# Shaping a minibinder against the thioesterase YigI

The starting design was an 88-residue helical minibinder, modelled with its second and third helices lying against the medium/long-chain acyl-CoA thioesterase YigI.

Target sequence: MTDFFDLARGALHAQPFSMLLGTELVQIGERGLTLRLPIRDELRQQHGFVHGGVISYLADNALTFAGAIALGPRVVTGEYKISYLRPAVRGALLARAELVYAGRGHATCQCHVYVLDGEKETLVALAQGTINRVGDGTDGNHSHAGAEASAAPPATAPDDSSAKDR

Starting binder sequence: MTLEEIVAERLAAGGRMSAQDRALARLMARALERPDVSEITRRYIANFLRDAYPDGGDPPEISDADLTVANLRRLMARVAAHAERQAQ

Predicted starting complex, target first:
Amino acid sequence: MTDFFDLARGALHAQPFSMLLGTELVQIGERGLTLRLPIRDELRQQHGFVHGGVISYLADNALTFAGAIALGPRVVTGEYKISYLRPAVRGALLARAELVYAGRGHATCQCHVYVLDGEKETLVALAQGTINRVGDGTDGNHSHAGAEASAAPPATAPDDSSAKDR
Amino acid sequence: MTLEEIVAERLAAGGRMSAQDRALARLMARALERPDVSEITRRYIANFLRDAYPDGGDPPEISDADLTVANLRRLMARVAAHAERQAQ
Repeated sequence: MTDFFDLARGALHAQPFSMLLGTELVQIGERGLTLRLPIRDELRQQHGFVHGGVISYLADNALTFAGAIALGPRVVTGEYKISYLRPAVRGALLARAELVYAGRGHATCQCHVYVLDGEKETLVALAQGTINRVGDGTDGNHSHAGAEASAAPPATAPDDSSAKDR
Repeated sequence: MTLEEIVAERLAAGGRMSAQDRALARLMARALERPDVSEITRRYIANFLRDAYPDGGDPPEISDADLTVANLRRLMARVAAHAERQAQ
């Protein structure tokens, strides 16, 4: 546990975008992992809710780490779907991802995203996706492929301002 | 094909590792220096080493002999040394 946690935390710390946002590894094991992201005002959309793109980033990164448990560190999100269930306002986001199925070159993973405010934990999003092994990065002419291999770009939430109608 | 043969082919080809892969290689080499390297860590590192396989087809199976700490430490040290030469 301790050795793999330290290795995975090091991999997270090597992601400049994750460090910009303040993402933390809480735990990781054979079946899945938990990422935590403290909510800051810079992460909010115009109505004070956490931006859907932040939630999507956290889910995407968590899914990728879950696939990497089975496939190793050179992975990319092939696709995923996210459903935004409730607004997130304050506290910290928790993304709990699990490895559901692993093939030789791909994995199916799920992620539940919660907001933790004090002792209250509320489910705010659900994602499922396919994580793929990538080919080698032997030449430097695909420099962004290496970065994408460890964290595929999150899907942009099309319009999370509709959540305010709740 | 063994993990050693895969690594040997990649190093002989002289390919360049990305900055991210070099950073990962250093982390994994340090992880293998620990006194109690877990099975999950060994599989994770073996998968990294196997990713040197050149095509996008199904990767070769990793055997129990590939997964020993001694073997992974030796192979990872060669990859890390290669990565350090690229940084010079």

Binder helix 2 laid L24, L27 and M28 along the target's N-terminal helix, around L7, G10 and A11. From helix 3, the binder's Y44 and F48 covered a neighbouring patch that included target F4, A68 and P73. Polar contacts ringed this core, reaching target D3 and D6 on one side and R74, R104 and R133 on the other.

All structures and binding outcomes here came from computation, and none was measured. Each design was compared with the baseline, the best design up to that point.

## Design 1

F48Q in helix 3 and P60D in the following loop ranked far lower than the starting baseline. F48 had rested against target P73 and R74, whereas P60 had no regular partner. Replacing the ring with a polar amide plausibly cost nonpolar packing, but the variant could not be placed reliably, and neither swap was tested alone.

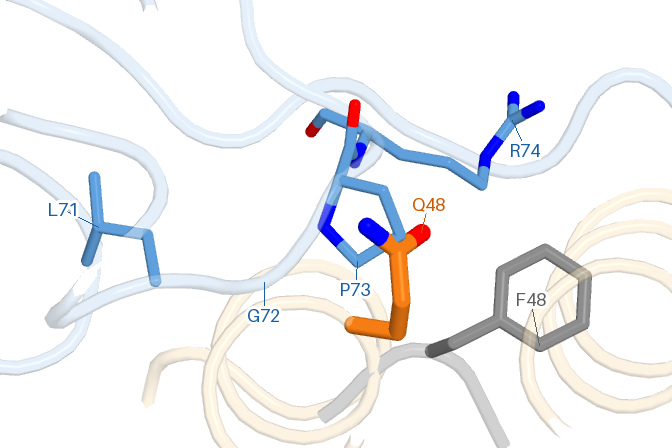
F48Q is overlaid on the earlier pose near target P73 and R74, with the old side chain gray, the new one orange and target residues blue. Throughout, dashed lines are the polar contacts of just the one model drawn; only those that persist from model to model count as bonds in the text.

## Design 2

R10I in helix 1, with R43S and R50K in helix 3, was predicted to weaken binding greatly. R10 had formed a salt bridge with target D136, which isoleucine cannot do. R43 had only grazed target E30, and lysine preserved position 50's positive charge, previously close to target R133. No dependable pose emerged to separate these effects.

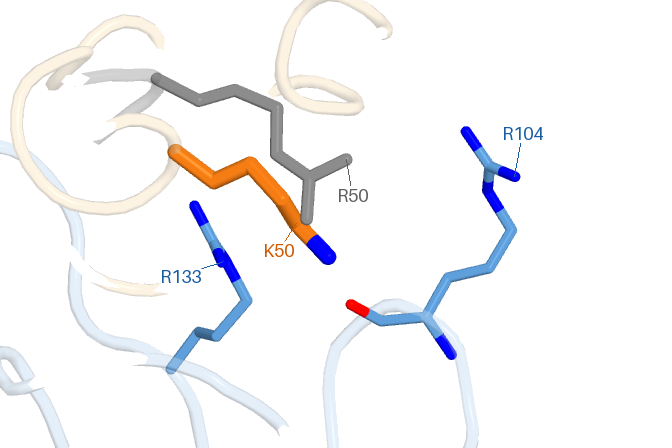
R50K is overlaid on the earlier pose beside target R104 and R133.

## Design 3

Combining L27E in helix 2, R34N in the next loop and F48L in helix 3 gave a lower rank. Position 27 traded target G10 for L7, bringing a charge against a hydrophobic side chain. N34 lost the arginine's packing on target D3 and its salt bridge to D6. L48 still reached target P73 and R74, so the other swaps seemed likelier causes.

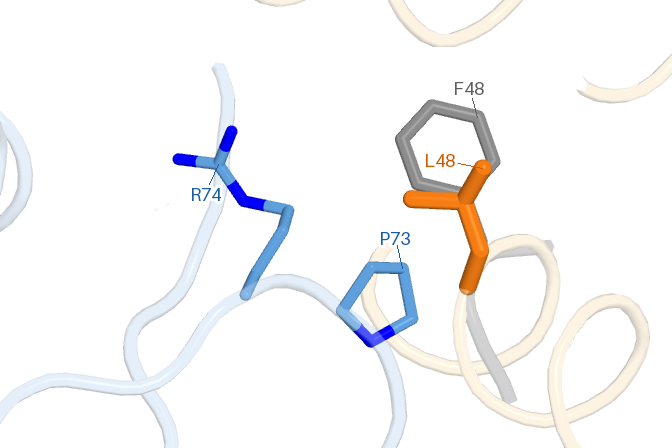
F48L is shown with target P73 and R74.

## Design 4

D21H in helix 2, with the loop swaps P60W and E61D, left the rank about level, and the baseline stayed. H21 replaced a salt bridge to target R74 with a hydrogen bond, W60 brushed target A102, and the shorter D61 lost target R104. The pose moved, and binder N47 lost its hydrogen bond to the target's A70 backbone. These polar contacts appeared negotiable, at least in this combination.

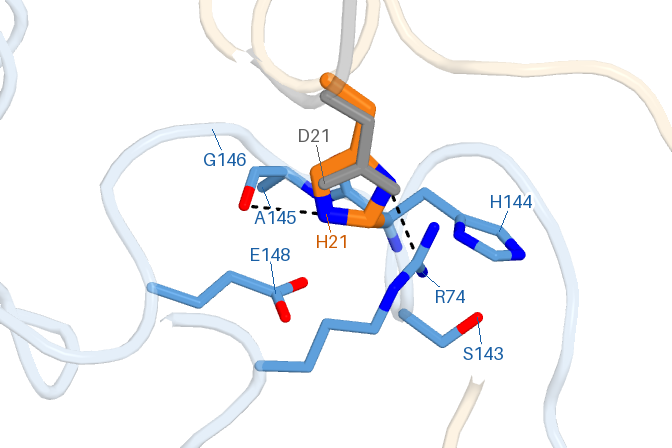
D21H is shown with target R74 and nearby residues including H144.

## Design 5

Predicted binding was essentially unchanged by Y44F in helix 3 and the loop swap E61G, and neither was kept. F44 retained the tyrosine's contacts with target F4, L7, A68, G72 and P73, suggesting that the ring mattered more than its hydroxyl. Binder G61 and D58 lost touch with target R104, while binder A31 gained packing on target L7.

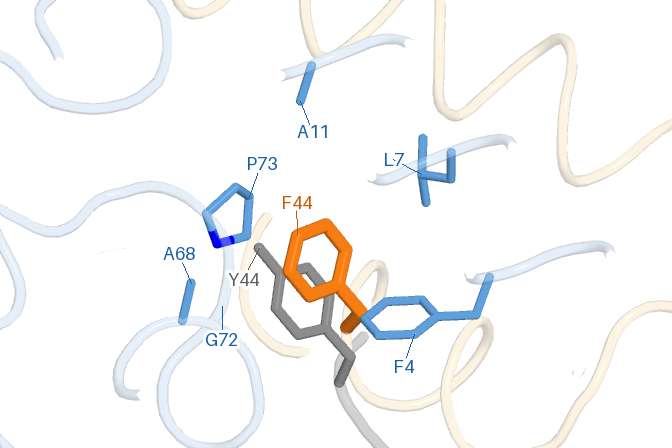
Y44F is shown among target F4, L7, A68, G72 and P73.

## Design 6

L27F in helix 2, together with I40V and D51E in helix 3, ranked lower. F27 added target L7 to its contact with G10, and V40 added target M1 to F4 and E30. However, E51 lost the aspartate's packing on target R74 and its salt bridge to R133, despite having the same charge. The binder shifted and its M28 left target L7, so added contacts had come with losses elsewhere.

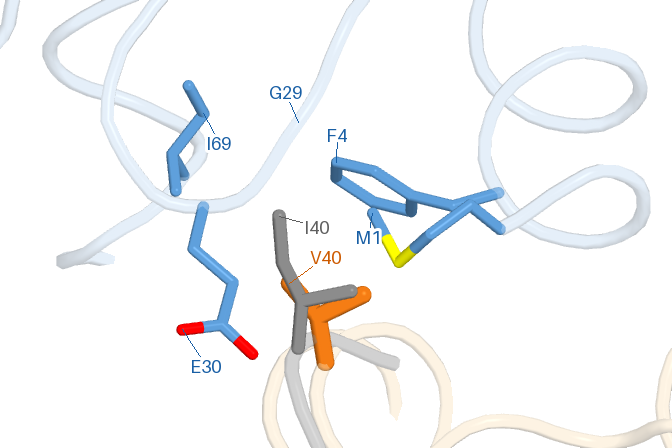
I40V is shown with target M1, F4 and E30.

## Design 7

Q20T and A31V in helix 2, plus the loop swap P54S, ranked higher and became the baseline. A31 had only skimmed target L7, but the larger valine packed against it, a plausible source of the gain. Position 20 exchanged a faint contact with target A147 for one with A14, and position 54 stayed unengaged.

As the pose adjusted, binder L27 reached target L7, binder I40 reached target M1, and binder T41 hydrogen-bonded to the target's F4 backbone. No swap could be credited alone.

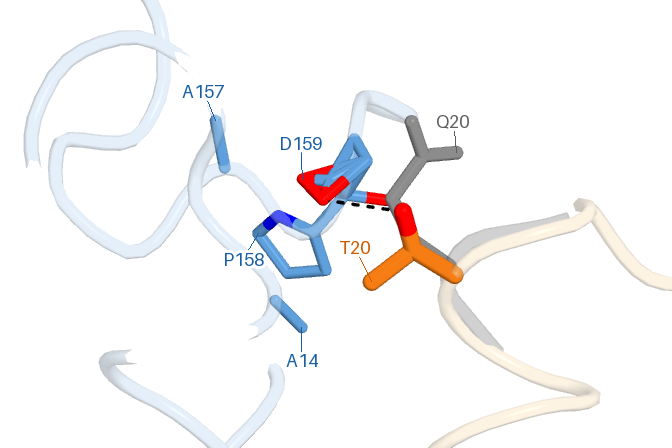
Q20T is shown near target A14 and P158.

## Design 8

The helix 2 pair D21N and M28F was predicted to weaken binding. N21 hydrogen-bonded to target R74 and D136 in place of the R74 salt bridge, while F28 added target P73 to L7. The binder moved, losing contacts from its L27, R34 and T41 to target G10, D3 and F4, respectively. Because design 4 had tolerated losing that salt bridge, the bulky ring was a reasonable suspect.

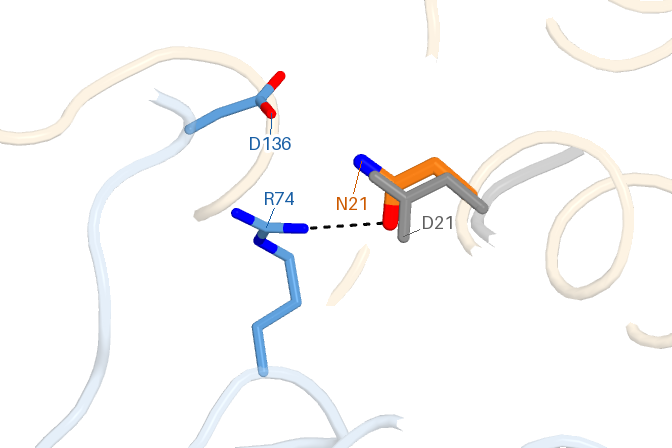
D21N is shown with target R74 and D136.

## Design 9

With Y44I and A52G in helix 3, the design ranked far lower and had no trustworthy pose. Y44 had spanned the patch from target F4 to P73, whereas A52 had scarcely met target R74. A short, branched isoleucine probably could not cover the surface as tyrosine or phenylalanine had, though glycine may also have loosened the helix.

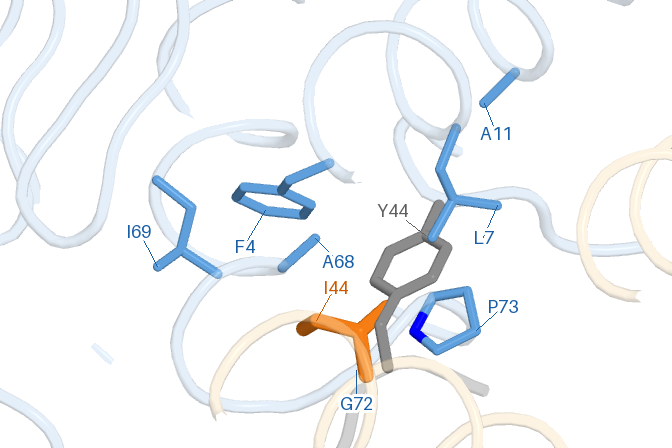
Y44I is shown among target F4, L7, A68 and P73.

## Design 10

A large predicted weakening followed the loop swaps S38D and G57R, combined with D51R in helix 3. S38 had hydrogen-bonded to target D3; aspartate lost those bonds and brought a like charge. R51 gave up the salt bridge to target R133 and sat near the positive R74, although it paired with D136. Position 57 lost its backbone hydrogen bond to target R133. New contacts from binder V31, R34 and T41 to target D3 evidently did not compensate.

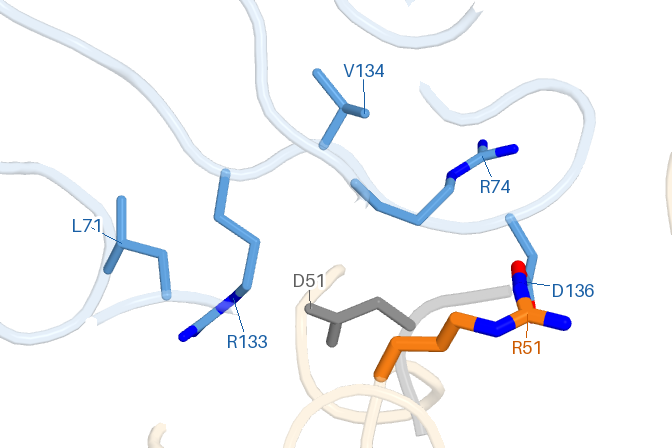
D51R is shown with target R74, R133 and D136.

## Design 11

The loop swap S38K, with I45M and A52L in helix 3, ranked much lower. S38 had bonded to target D3, I45 had packed against target L7, and A52 had lightly touched target R74. Lysine complemented D3 in charge but may have been too long to replace serine's close hydrogen bonding. The variant's placement was too uncertain to confirm this.

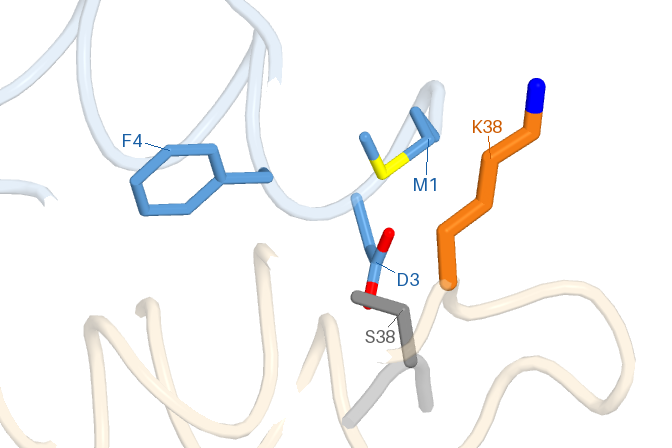
S38K is overlaid on the earlier pose beside target M1, D3 and F4.

## Design 12

R34L in the loop and I45Y in helix 3 were predicted to weaken binding sharply. Leucine lost the arginine's contacts with target D3 and D6, including the D6 salt bridge. Tyrosine, though larger than isoleucine, only grazed target L7. The pose shifted and binder D58 lost its salt bridge to target R104. Both charge pairing and nonpolar fit appeared to have suffered.

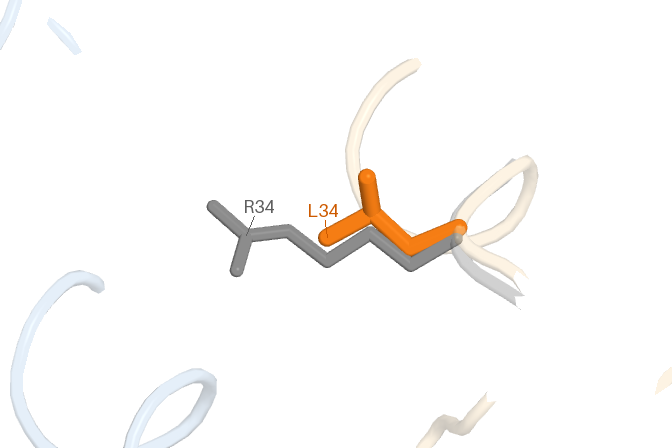
R34L is shown with no target residue close enough to be drawn.

## Design 13

V31K in helix 2, A52Y in helix 3 and the loop swap S54Y ranked lower. K31 abandoned target L7 for a salt bridge with D6, while binder R34 lost its own bridge to that residue. Y52 lost the faint contact with target R74, and Y54 newly packed on target G135. The pose moved, also breaking binder D58's pairing with target R104. The lysine seemed merely to have taken over an existing partner at the expense of packing.

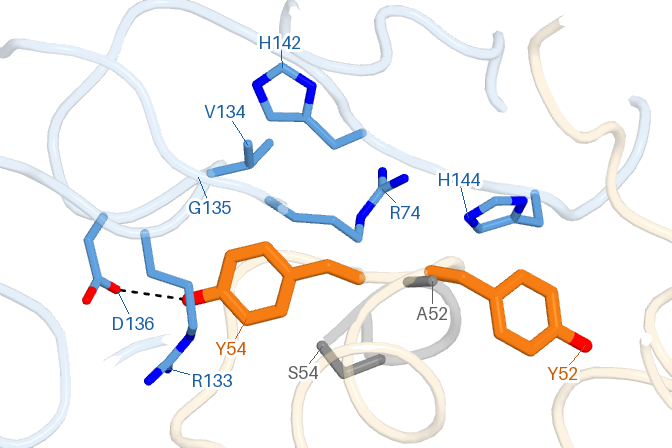
S54Y and A52Y are shown near target R74, G135 and D136.

## Design 14

M28R and V31I in helix 2, with I40E in helix 3, ranked far below the baseline and yielded no reliable pose. M28 and V31 had both covered target L7, and I40 had lain against target M1, F4 and E30. Putting charges on these largely nonpolar surfaces was probably costly, especially a glutamate beside target E30. The conservative V31I could not be judged separately.

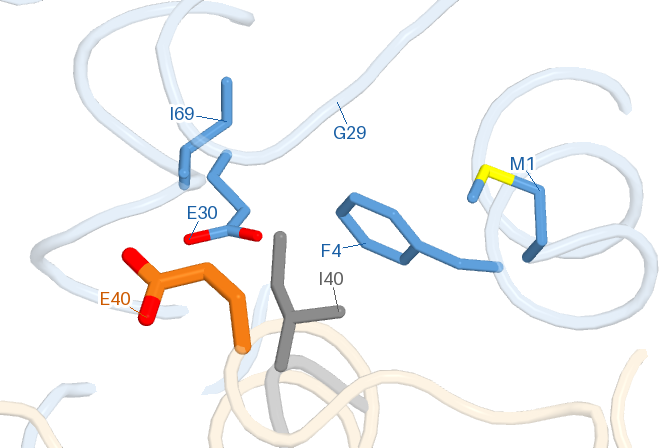
I40E is shown with target M1, F4 and E30.

## Design 15

L24M and E33Q in helix 2, plus A77P in helix 4, made little difference to the rank and were not carried forward. Methionine kept the leucine's packing on target A11, as suited another long nonpolar side chain. Positions 33 and 77 had no lasting target contacts before or after. Binder V31 and R34 gained contacts with target D3 and T2, while binder D58 and P59 lost theirs with target R104 and R133.

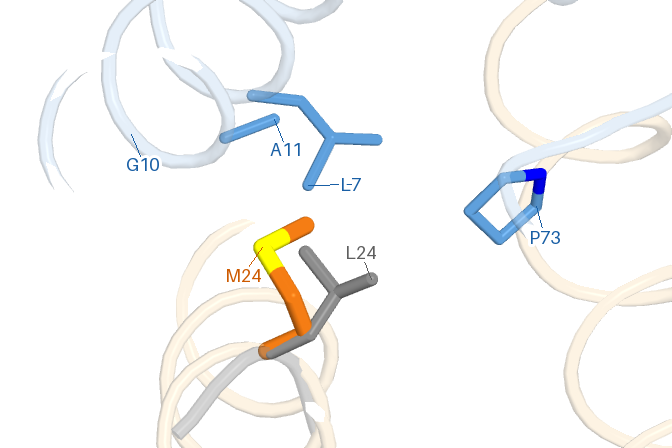
L24M is shown with target L7, G10, A11 and P73.

## Design 16

Predicted binding weakened with L24V in helix 2 and D51N in helix 3. The shorter valine no longer reached target A11. N51 still packed on target R133 and hydrogen-bonded to the target's L71 backbone, but lost the R133 salt bridge and the R74 contact. The pose shifted, and either lost reach or lost charge could have been responsible.

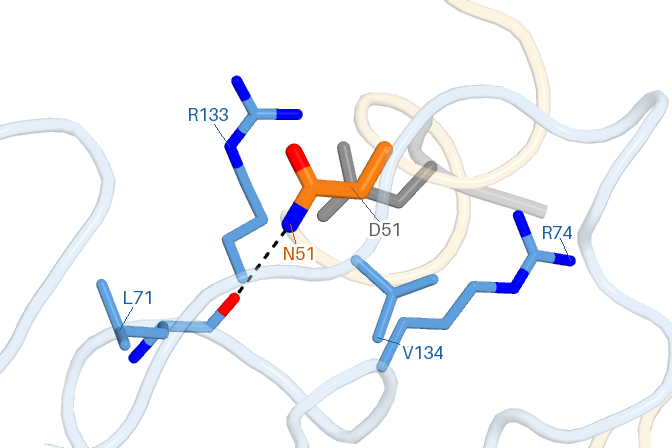
D51N is shown with target L71, R74 and R133.

## Design 17

T20Y in helix 2 and A52W in helix 3 were predicted to strengthen binding, and this design became the baseline. Tyrosine turned a glancing contact with target A14 into packing, extending the binder's coverage of the N-terminal helix. Position 52 only exchanged a faint contact with target R74 for one with D136. The contacts therefore pointed toward Y20, although the swaps were not separated.

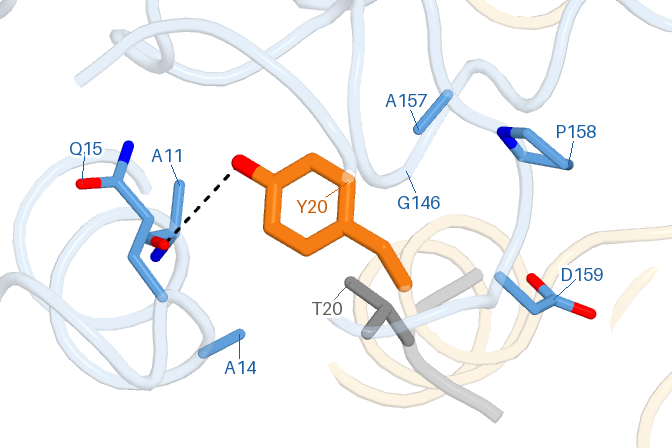
T20Y is shown with target A11, A14 and Q15.

## Design 18

The loop swap G14N and L24Q in helix 2 ranked far lower. Position 14 had no steady partner either way. Q24 kept target A11 but lost P73, placing a polar amide at a nonpolar site. The binder shifted, and its R34, N47 and F48 lost contacts with target D3, A70 and R74, respectively. Removing glycine may also have strained the loop.

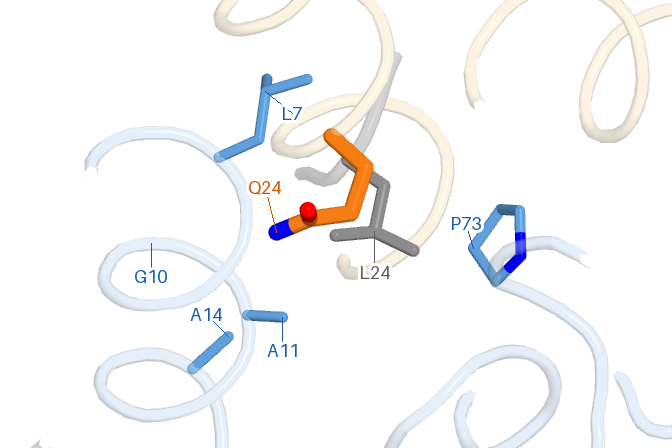
L24Q is shown with target L7, A11 and P73.

## The resulting binder

Design 17 was the best overall, ranking above the start with a confidently predicted interface. It carried Q20Y, A31V, A52W and P54S relative to the starting binder.

Final binder sequence: MTLEEIVAERLAAGGRMSAYDRALARLMARVLERPDVSEITRRYIANFLRDWYSDGGDPPEISDADLTVANLRRLMARVAAHAERQAQ

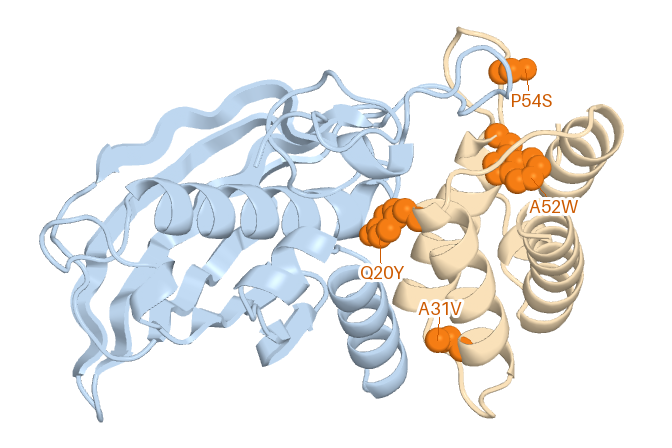
The final complex is shown with the target pale blue, the binder pale orange and side chains that differ from the start as orange spheres.

## What YigI wants from a binder

The predictions favored nonpolar coverage of the target's N-terminal helix and the adjoining patch around P73. On the binder, this meant an aromatic ring at 44, with tyrosine and phenylalanine both accepted, and a long nonpolar residue such as leucine or methionine at 24. L27, M28, V31, I40, I45 and F48 completed the core. Valine at 31, against target L7, and tyrosine at 20, against target A14, each arrived in a higher-ranking design.

Around that core, the predictions favored binder S38 and T41 hydrogen-bonding to target D3, binder R34 pairing with target D6, and binder D51 pairing with target R133. Every design that replaced R34, S38 or D51 ranked lower, while E61's salt bridge to target R104 appeared dispensable.

The changes to avoid were polar or charged residues in the core, shortened side chains at 24 or 44, extra bulk at 28 or 45, and like charges facing target D3, E30 or R74. Since swaps always came in groups, these preferences remained inferences from the predicted designs.